Researcher: A helical methionine sits amid several binder side chains at this site on a CBS domain-containing protein. The target is: MAQHISEIMTADPITVEPRTTLSEVARLMRDEDFGEVLISDQDQLRGVVTDRDLVVRAMADARDVNSTYAQDVCSSDVVTCAPDAEIDEAVRLMRENAVRRLPVVDGDELVGTVTIGDLALERDPHSALADVSSAEPNR

The starting nanobody, numbered sequentially along its chain, is: EVQLVESGGGLVQPGRSLTLSCAASGFTFRDYTMGWYRQAPGKQRELVAAIFLTRPNYADSVKGRFTISRDNAKNSIYLQMNSLRPEDTALYYCAAIDIGYTGESYWGQGTQVTVSS

Predicted starting complex, target first:
């Protein structure tokens, strides 16, 4: 049974550098089917760009997507957790901030990500086994 | 020749509904991010709704009242506007942008929506 986030996190998160263009970010979102992309500079988390950021911040201002960068439209106020955080703390952070994914940072270093699905499996392994149609609600 | 043609605007009473349509031609429709913008007199143009990939996004002022949809087979997008308010009065524009490739954008001429009793 895992006690800390570092035991269940994905250790190699997909990121972009701050000066990655919006068109490159959009292609990555399309190719990987992601709704958000983390911005990392020398393994340090700098922010997040969501598909909403592309639409609302870039398209609304008619920005040139080949000369506007991820750093220019990103959100830098990102909710994170530490690798030694307990599972219950990560669950609380996701619920309180209405997020389904947390970047895992050690000091300033981005070391991984954890999703609500990762946490659900650790708290209730029967949820994965109860995919049958007669199972409890919440599946 | 690239064309975006809006239709469906008009004068309606508050609380009523309208559906705007935008027919596109002259480009590979499914590759473009499509959206609706509006501009009220004396105000700046603002994003109303857009579809990036398969996900709709809405301005906060219309969320829950407006629904954007896309029909790639008809090269069209739509804006269903429910519970209309006088503040929704504006010229509504259809727009297309190749956000993941060239960055080129195209704009329609606009269709007027007026909400007044």
């Amino acid at each position: 049974m895992a006690q800390h986030i570092s035991e269940i996190m994905t250790a190699d998160p997909i990121t972009v550098e701050p000066r990655t263009t919006l068109s490159e970010v959009a292609r990555l979102m399309r190719d990987e089917d992601f709704g958000e992309v983390l911005i990392s500079d020398q393994d340090q988390l700098r922010g997040v760009v969501t598909d909403r950021d592309l639409v609302v911040r870039a398209m609304a201002d008619a920005r040139d997507v080949n000369s506007t960068y991820a750093q220019d439209v990103c959100s830098s106020d990102v909710v994170t957790c530490a690798p030694d955080a307990e599972i219950d703390e990560a669950v609380r952070l996701m619920r309180e901030n209405a997020v389904r994914r947390l970047p895992v940072v050690d000091g300033d270093e981005l070391v991984g990500t954890v999703t609500i699905g990762d946490l659900a499996l650790e708290r209730d392994p029967h949820s994965a086994l109860a995919d049958v149609s007669s199972a409890e609600p919440n599946r | 020749e690239v064309q975006l043609v809006e239709s469906g605007g008009g004068l309606v009473q508050p609380g009523r509904s309208l559906t705007l349509s935008c027919a596109a031609s002259g480009f590979t429709f499914r590759d473009y991010t499509m959206g609706w913008y509006r501009q009220a007199p004396g105000k700046q143009r603002e994003l109303v709704a857009a579809i990036f990939l398969t996900r709709p996004n809405y301005a906060d002022s219309v969320k829950g009242r407006f629904t954007i949809s896309r029909d790639n087979a008809k090269n069209s997008i739509y804006l269903q506007m429910n519970s209309l308010r006088p503040e929704d009065t504006a010229l509504y524009y259809c727009a297309a942008i190749d956000i993941g490739y060239t960055g080129e954008s195209y704009w329609g001429q606009g269709t007027q929506v007026t909400v007044s009793s």

Modeller: That is target M59. Every structure and binding effect we discuss is computed, not measured.

Researcher: Round one changes binder P to T at position 56 and D to N at 98. Which way does affinity shift?

Modeller: Downward, it is predicted. P56 has no steady contact and D98 only grazes target V65. The variant cannot be placed reliably, so contacts don't explain the loss.

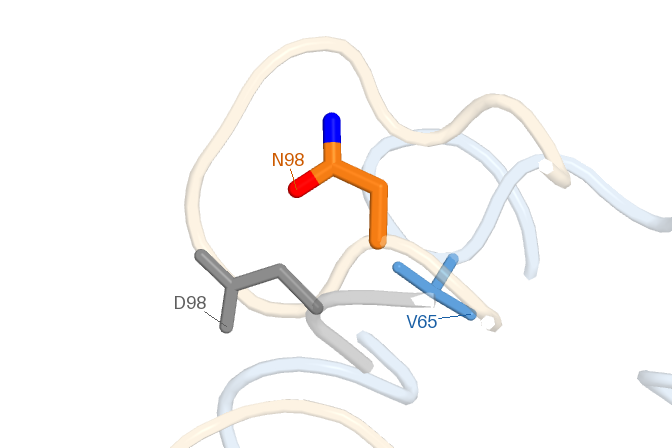
D to N at 98 beside target V65, with the old side chain gray, the new orange and the target blue. In every panel, a dashed line is a polar contact in that particular model; some don't hold up in repeat predictions, and the text doesn't count them.

Researcher: Would R to K at 55 with G to W at 103 beat the current lead?

Modeller: Probably not; they are predicted to be even. Lysine keeps the salt bridge to target D51 but loses G35. Tryptophan adds packing and a hydrogen bond to target S23, perhaps offset by contacts lost elsewhere.

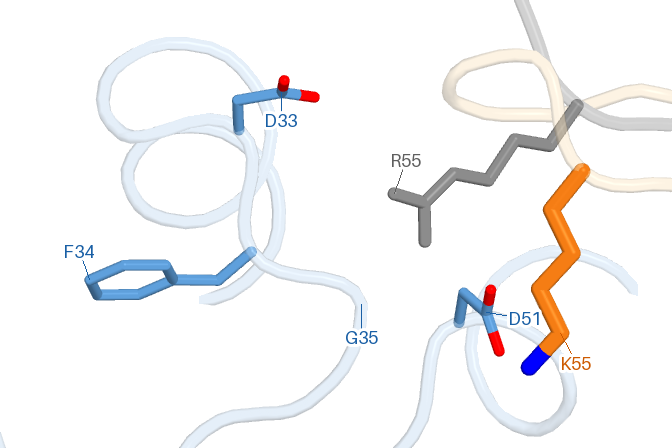
R to K at 55, with target D33, G35 and D51.

Researcher: Does A to F at 50 with R to H at 55 make a poorer binder?

Modeller: No, an equivalent one, as modelled. Phenylalanine reaches beyond target V55 to D51 and R52, while histidine gives up the salt bridge. The effects may cancel.

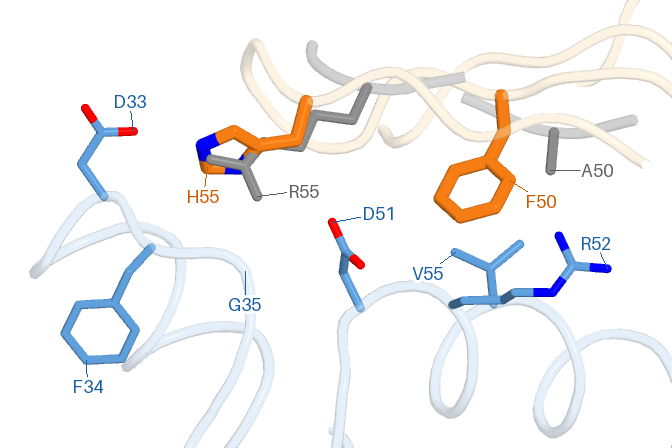
A to F at 50 and R to H at 55, with target D51, R52 and V55.

Researcher: What's the likely effect of D to V at 98 with I to K at 99?

Modeller: A predicted loss in binding, with no dependable pose. I99 rests against target A26, L54 and V65, a nonpolar patch that may disfavor a charge, though neither change is isolated.

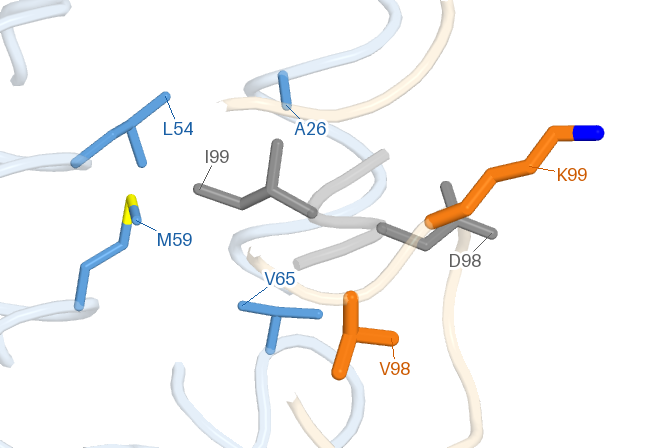
D to V at 98 and I to K at 99, overlaid on the earlier pose near target A26, L54 and V65.

Researcher: If I skip I to L at 99, do I miss a better binder?

Modeller: No, predicted binding is about the same. Leucine meets that patch more loosely but remains nonpolar, which may suffice. The starting design is still the current lead.

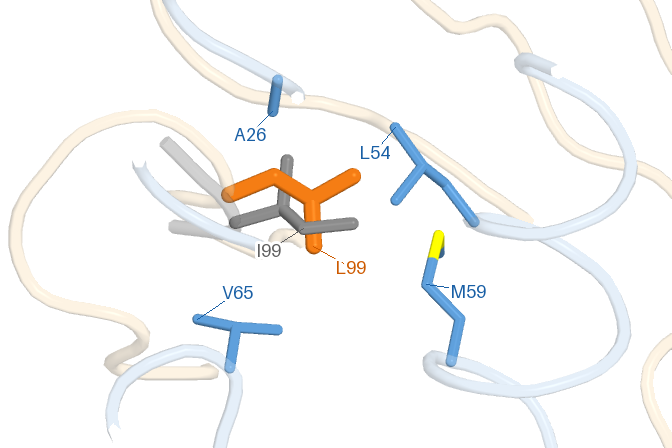
I to L at 99, with target A26, L54 and V65.

Researcher: How do N to I at 57 and I to V at 97 change affinity?

Modeller: They are predicted to raise it greatly, and both enter the current lead. In CDR2, asparagine lies against target R52; isoleucine also covers V55, plausibly a better match for that nonpolar side chain. Valine keeps position 97 against target M59, which binder L47 and I99 now join. The credit belongs to the pair.

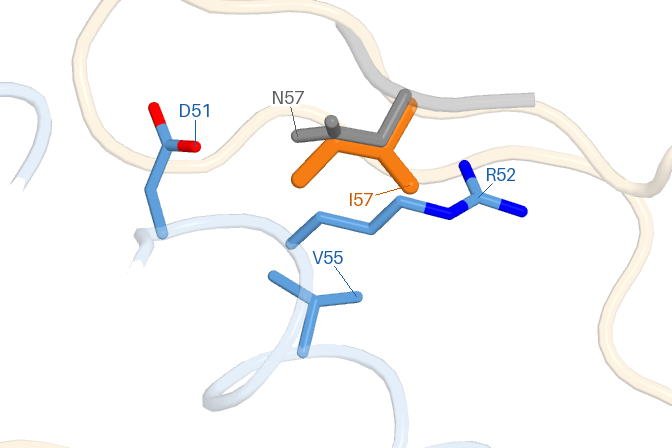
N to I at 57, with target D51, R52 and V55.

Researcher: Predict the direction for R to Q at 55.

Modeller: Neither; expected affinity is unchanged. Glutamine replaces the salt bridge to target D51 with hydrogen bonds, suggesting a neutral polar partner can serve. Binder D31 also gains a salt bridge to target R30, which may compensate. Arginine stays.

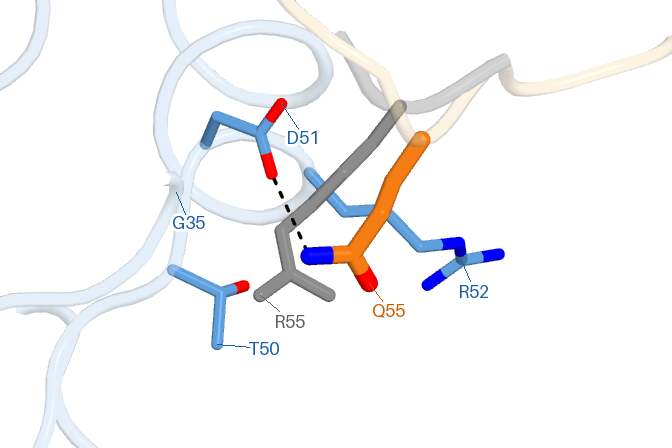
R to Q at 55 near target D51 and R52, with the old binder overlaid on the new pose.

Researcher: If built, would Y to N at 58 with G to W at 103 beat the current lead?

Modeller: Probably not; it is predicted to fall short. Position 58 keeps its backbone hydrogen bond to target R52, and tryptophan covers target S23, A26 and V65 where glycine hardly reaches. However, binder T33 and L47 lose target M59, which may outweigh the added packing.

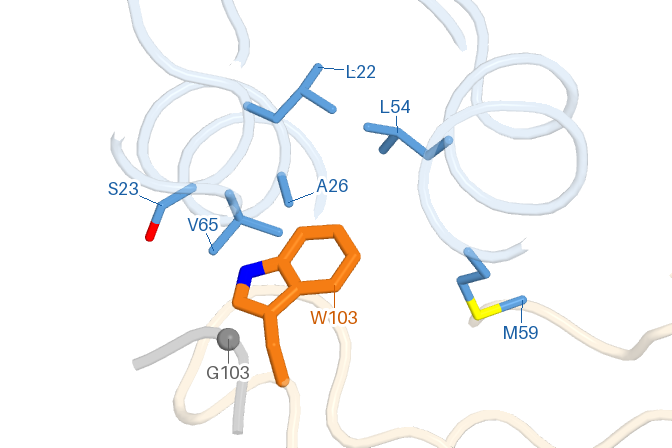
G to W at 103, with target S23, A26 and V65.

Researcher: Is the variant with I to M at 99 and G to L at 100 a poorer binder?

Modeller: No, it is predicted to bind better, and becomes the current lead. In CDR3, methionine keeps target A58 and trades M59 for L54. Leucine preserves glycine's backbone hydrogen bond to target R27 while settling against A26, R27 and R30. Arginine's hydrocarbon stem can support such packing, which may contribute to the pair's gain.

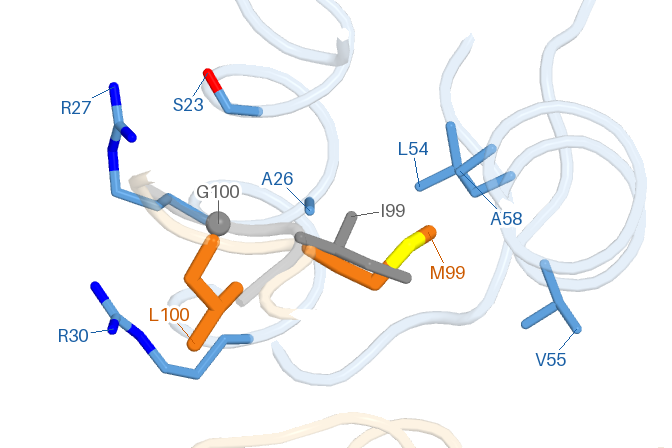
I to M at 99 and G to L at 100, with target A26, R27, R30, L54 and A58.

Researcher: What should I expect from I to V at 57?

Modeller: No real change in predicted binding. Valine keeps target R52 and V55, exchanging D51 for V56 as the pose shifts. A smaller branched side chain seems adequate, but isoleucine stays.

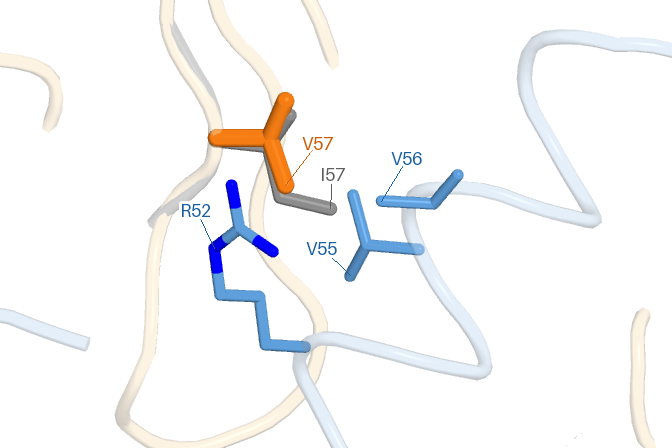
I to V at 57 near target R52, V55 and V56, with the old binder overlaid on the new pose.

Researcher: Would skipping Y to K at 58 mean missing a better binder?

Modeller: Yes, it is predicted to bind better and joins the current lead. Both residues bond to target R52 through their backbone, so direct contacts don't explain this. The benefit may be indirect: binder L47 and A50 move from target V55 to M59, and binder R55 gains a hydrogen bond to target D33's backbone.

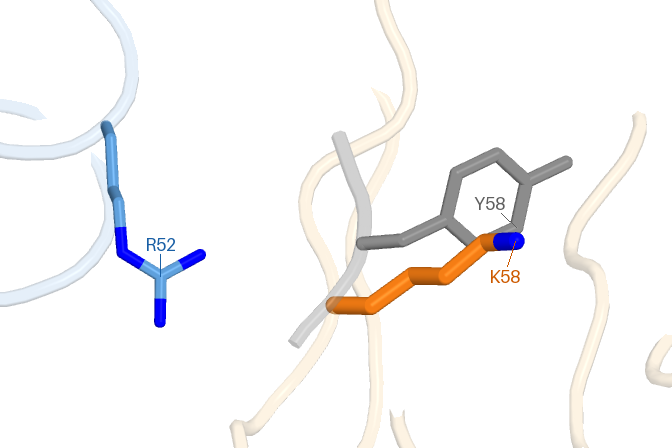
Y to K at 58, with target R52.

Researcher: How do R to G at 55 and I to L at 57 affect affinity?

Modeller: They lower it sharply, by prediction. Leucine keeps isoleucine's partners, but glycine loses the salt bridges to target D33 and D51 and the hydrogen bonds to the backbone of D33 and F34. Binder D60 also loses its bridge to target R52. Those polar losses are a plausible cause, though leucine may contribute.

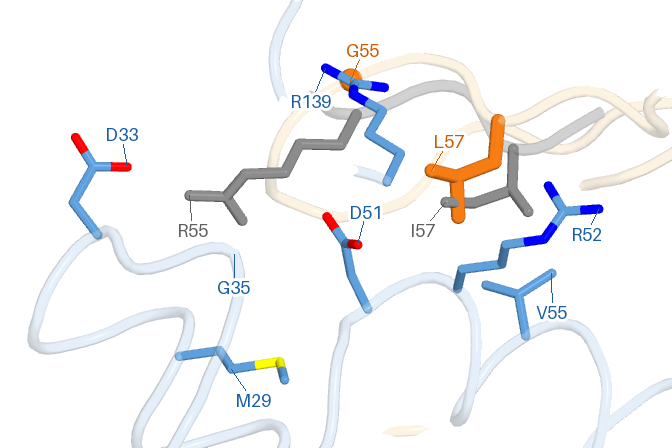
R to G at 55 and I to L at 57, with target D33, D51, R52 and V55.

Researcher: Which way does affinity move with L to G at both 53 and 100?

Modeller: Steeply downward, as computed. Position 53 loses target R30, while position 100 keeps only its backbone bond to target R27. Stripping both leucines probably leaves that helix poorly covered.

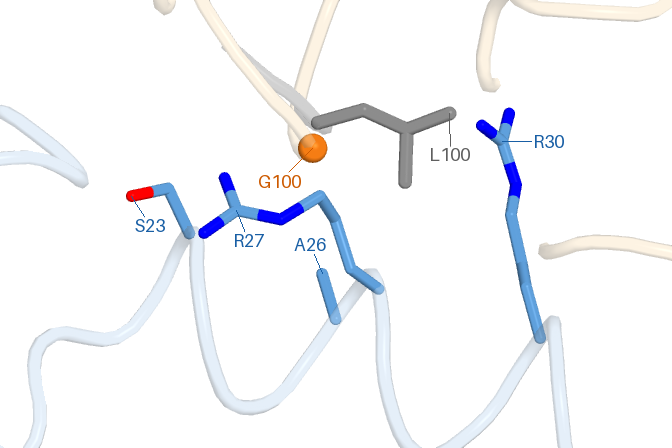
L to G at 100, with target A26, R27 and R30.

Researcher: Would K to Y at 58 with Y to F at 101 beat the current lead?

Modeller: Probably not; modelled binding is weaker. Phenylalanine still meets target R27 and N66 but lacks the hydroxyl, and the hydrogen bond to target R30 disappears. Position 58 keeps its backbone bond yet undoes a favorable change, so the hydroxyl's share is unclear.

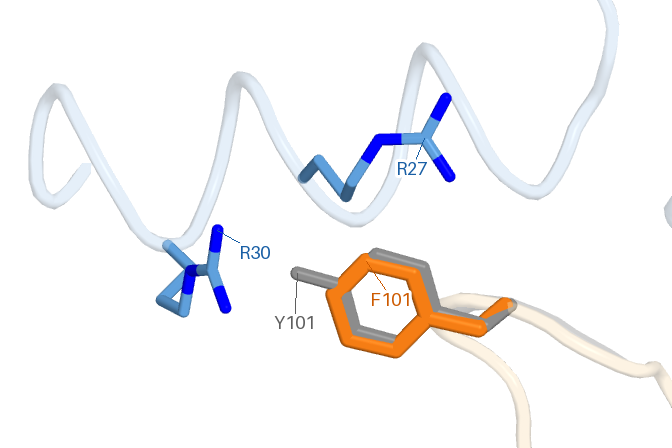
Y to F at 101, with target R27 and R30.

Researcher: Does F to I at 52 with R to I at 55 give a poorer binder?

Modeller: Yes, far poorer, it is predicted. Position 52 leaves target A26 and M29 for L54 and V55. At 55, isoleucine touches target D51 but cannot replace arginine's salt bridges or hydrogen bonds. Either change could be responsible.

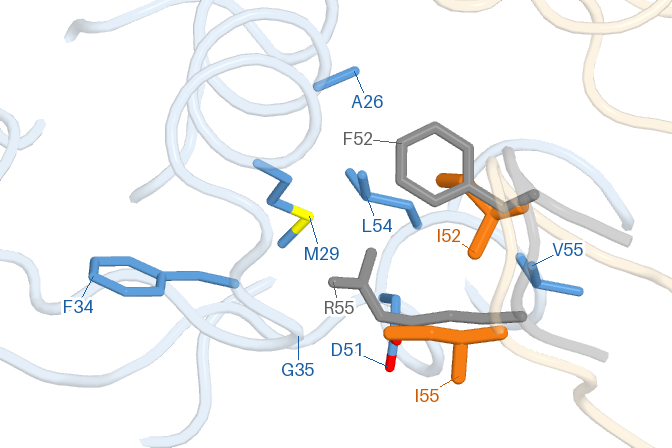
F to I at 52 and R to I at 55, with target A26, M29, G35 and D51.

Researcher: Which design comes out best overall?

Modeller: The one from round eleven, carrying I57, K58, V97, M99 and L100. Its interface is confidently modelled, and it is predicted to bind far better than the start: EVQLVESGGGLVQPGRSLTLSCAASGFTFRDYTMGWYRQAPGKQRELVAAIFLTRPIKADSVKGRFTISRDNAKNSIYLQMNSLRPEDTALYYCAAVDMLYTGESYWGQGTQVTVSS

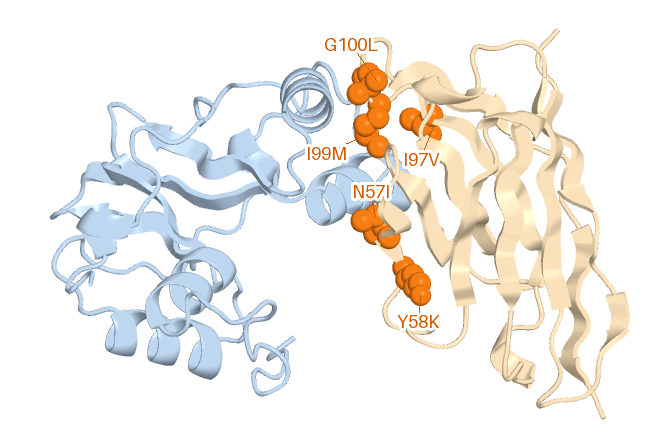
The final complex, target pale blue and binder pale orange, with side chains that differ from the start as orange spheres.

Researcher: What does this target want from a binder?

Modeller: The predictions favor nonpolar cover for its helices. Binder T33, Y37, L47, A50, V97 and M99 surround target M59, and a branched isoleucine or valine at 57 meets target V55. Aromatic F52 and Y101 and the leucines at 53 and 100 cover the target stretch from A26 to R30.

They also favor polar partners alongside: arginine or another hydrogen-bonding side chain at 55 for target D51, and acidic D60 for target R52. Lysine is preferred at 58, for uncertain reasons.

The cautions come from paired changes: avoid glycine or isoleucine at 55, lysine at 99, losing the ring at 52, or removing both leucines. Tryptophan at 103 adds contacts, but neither variant carrying it improves predicted binding.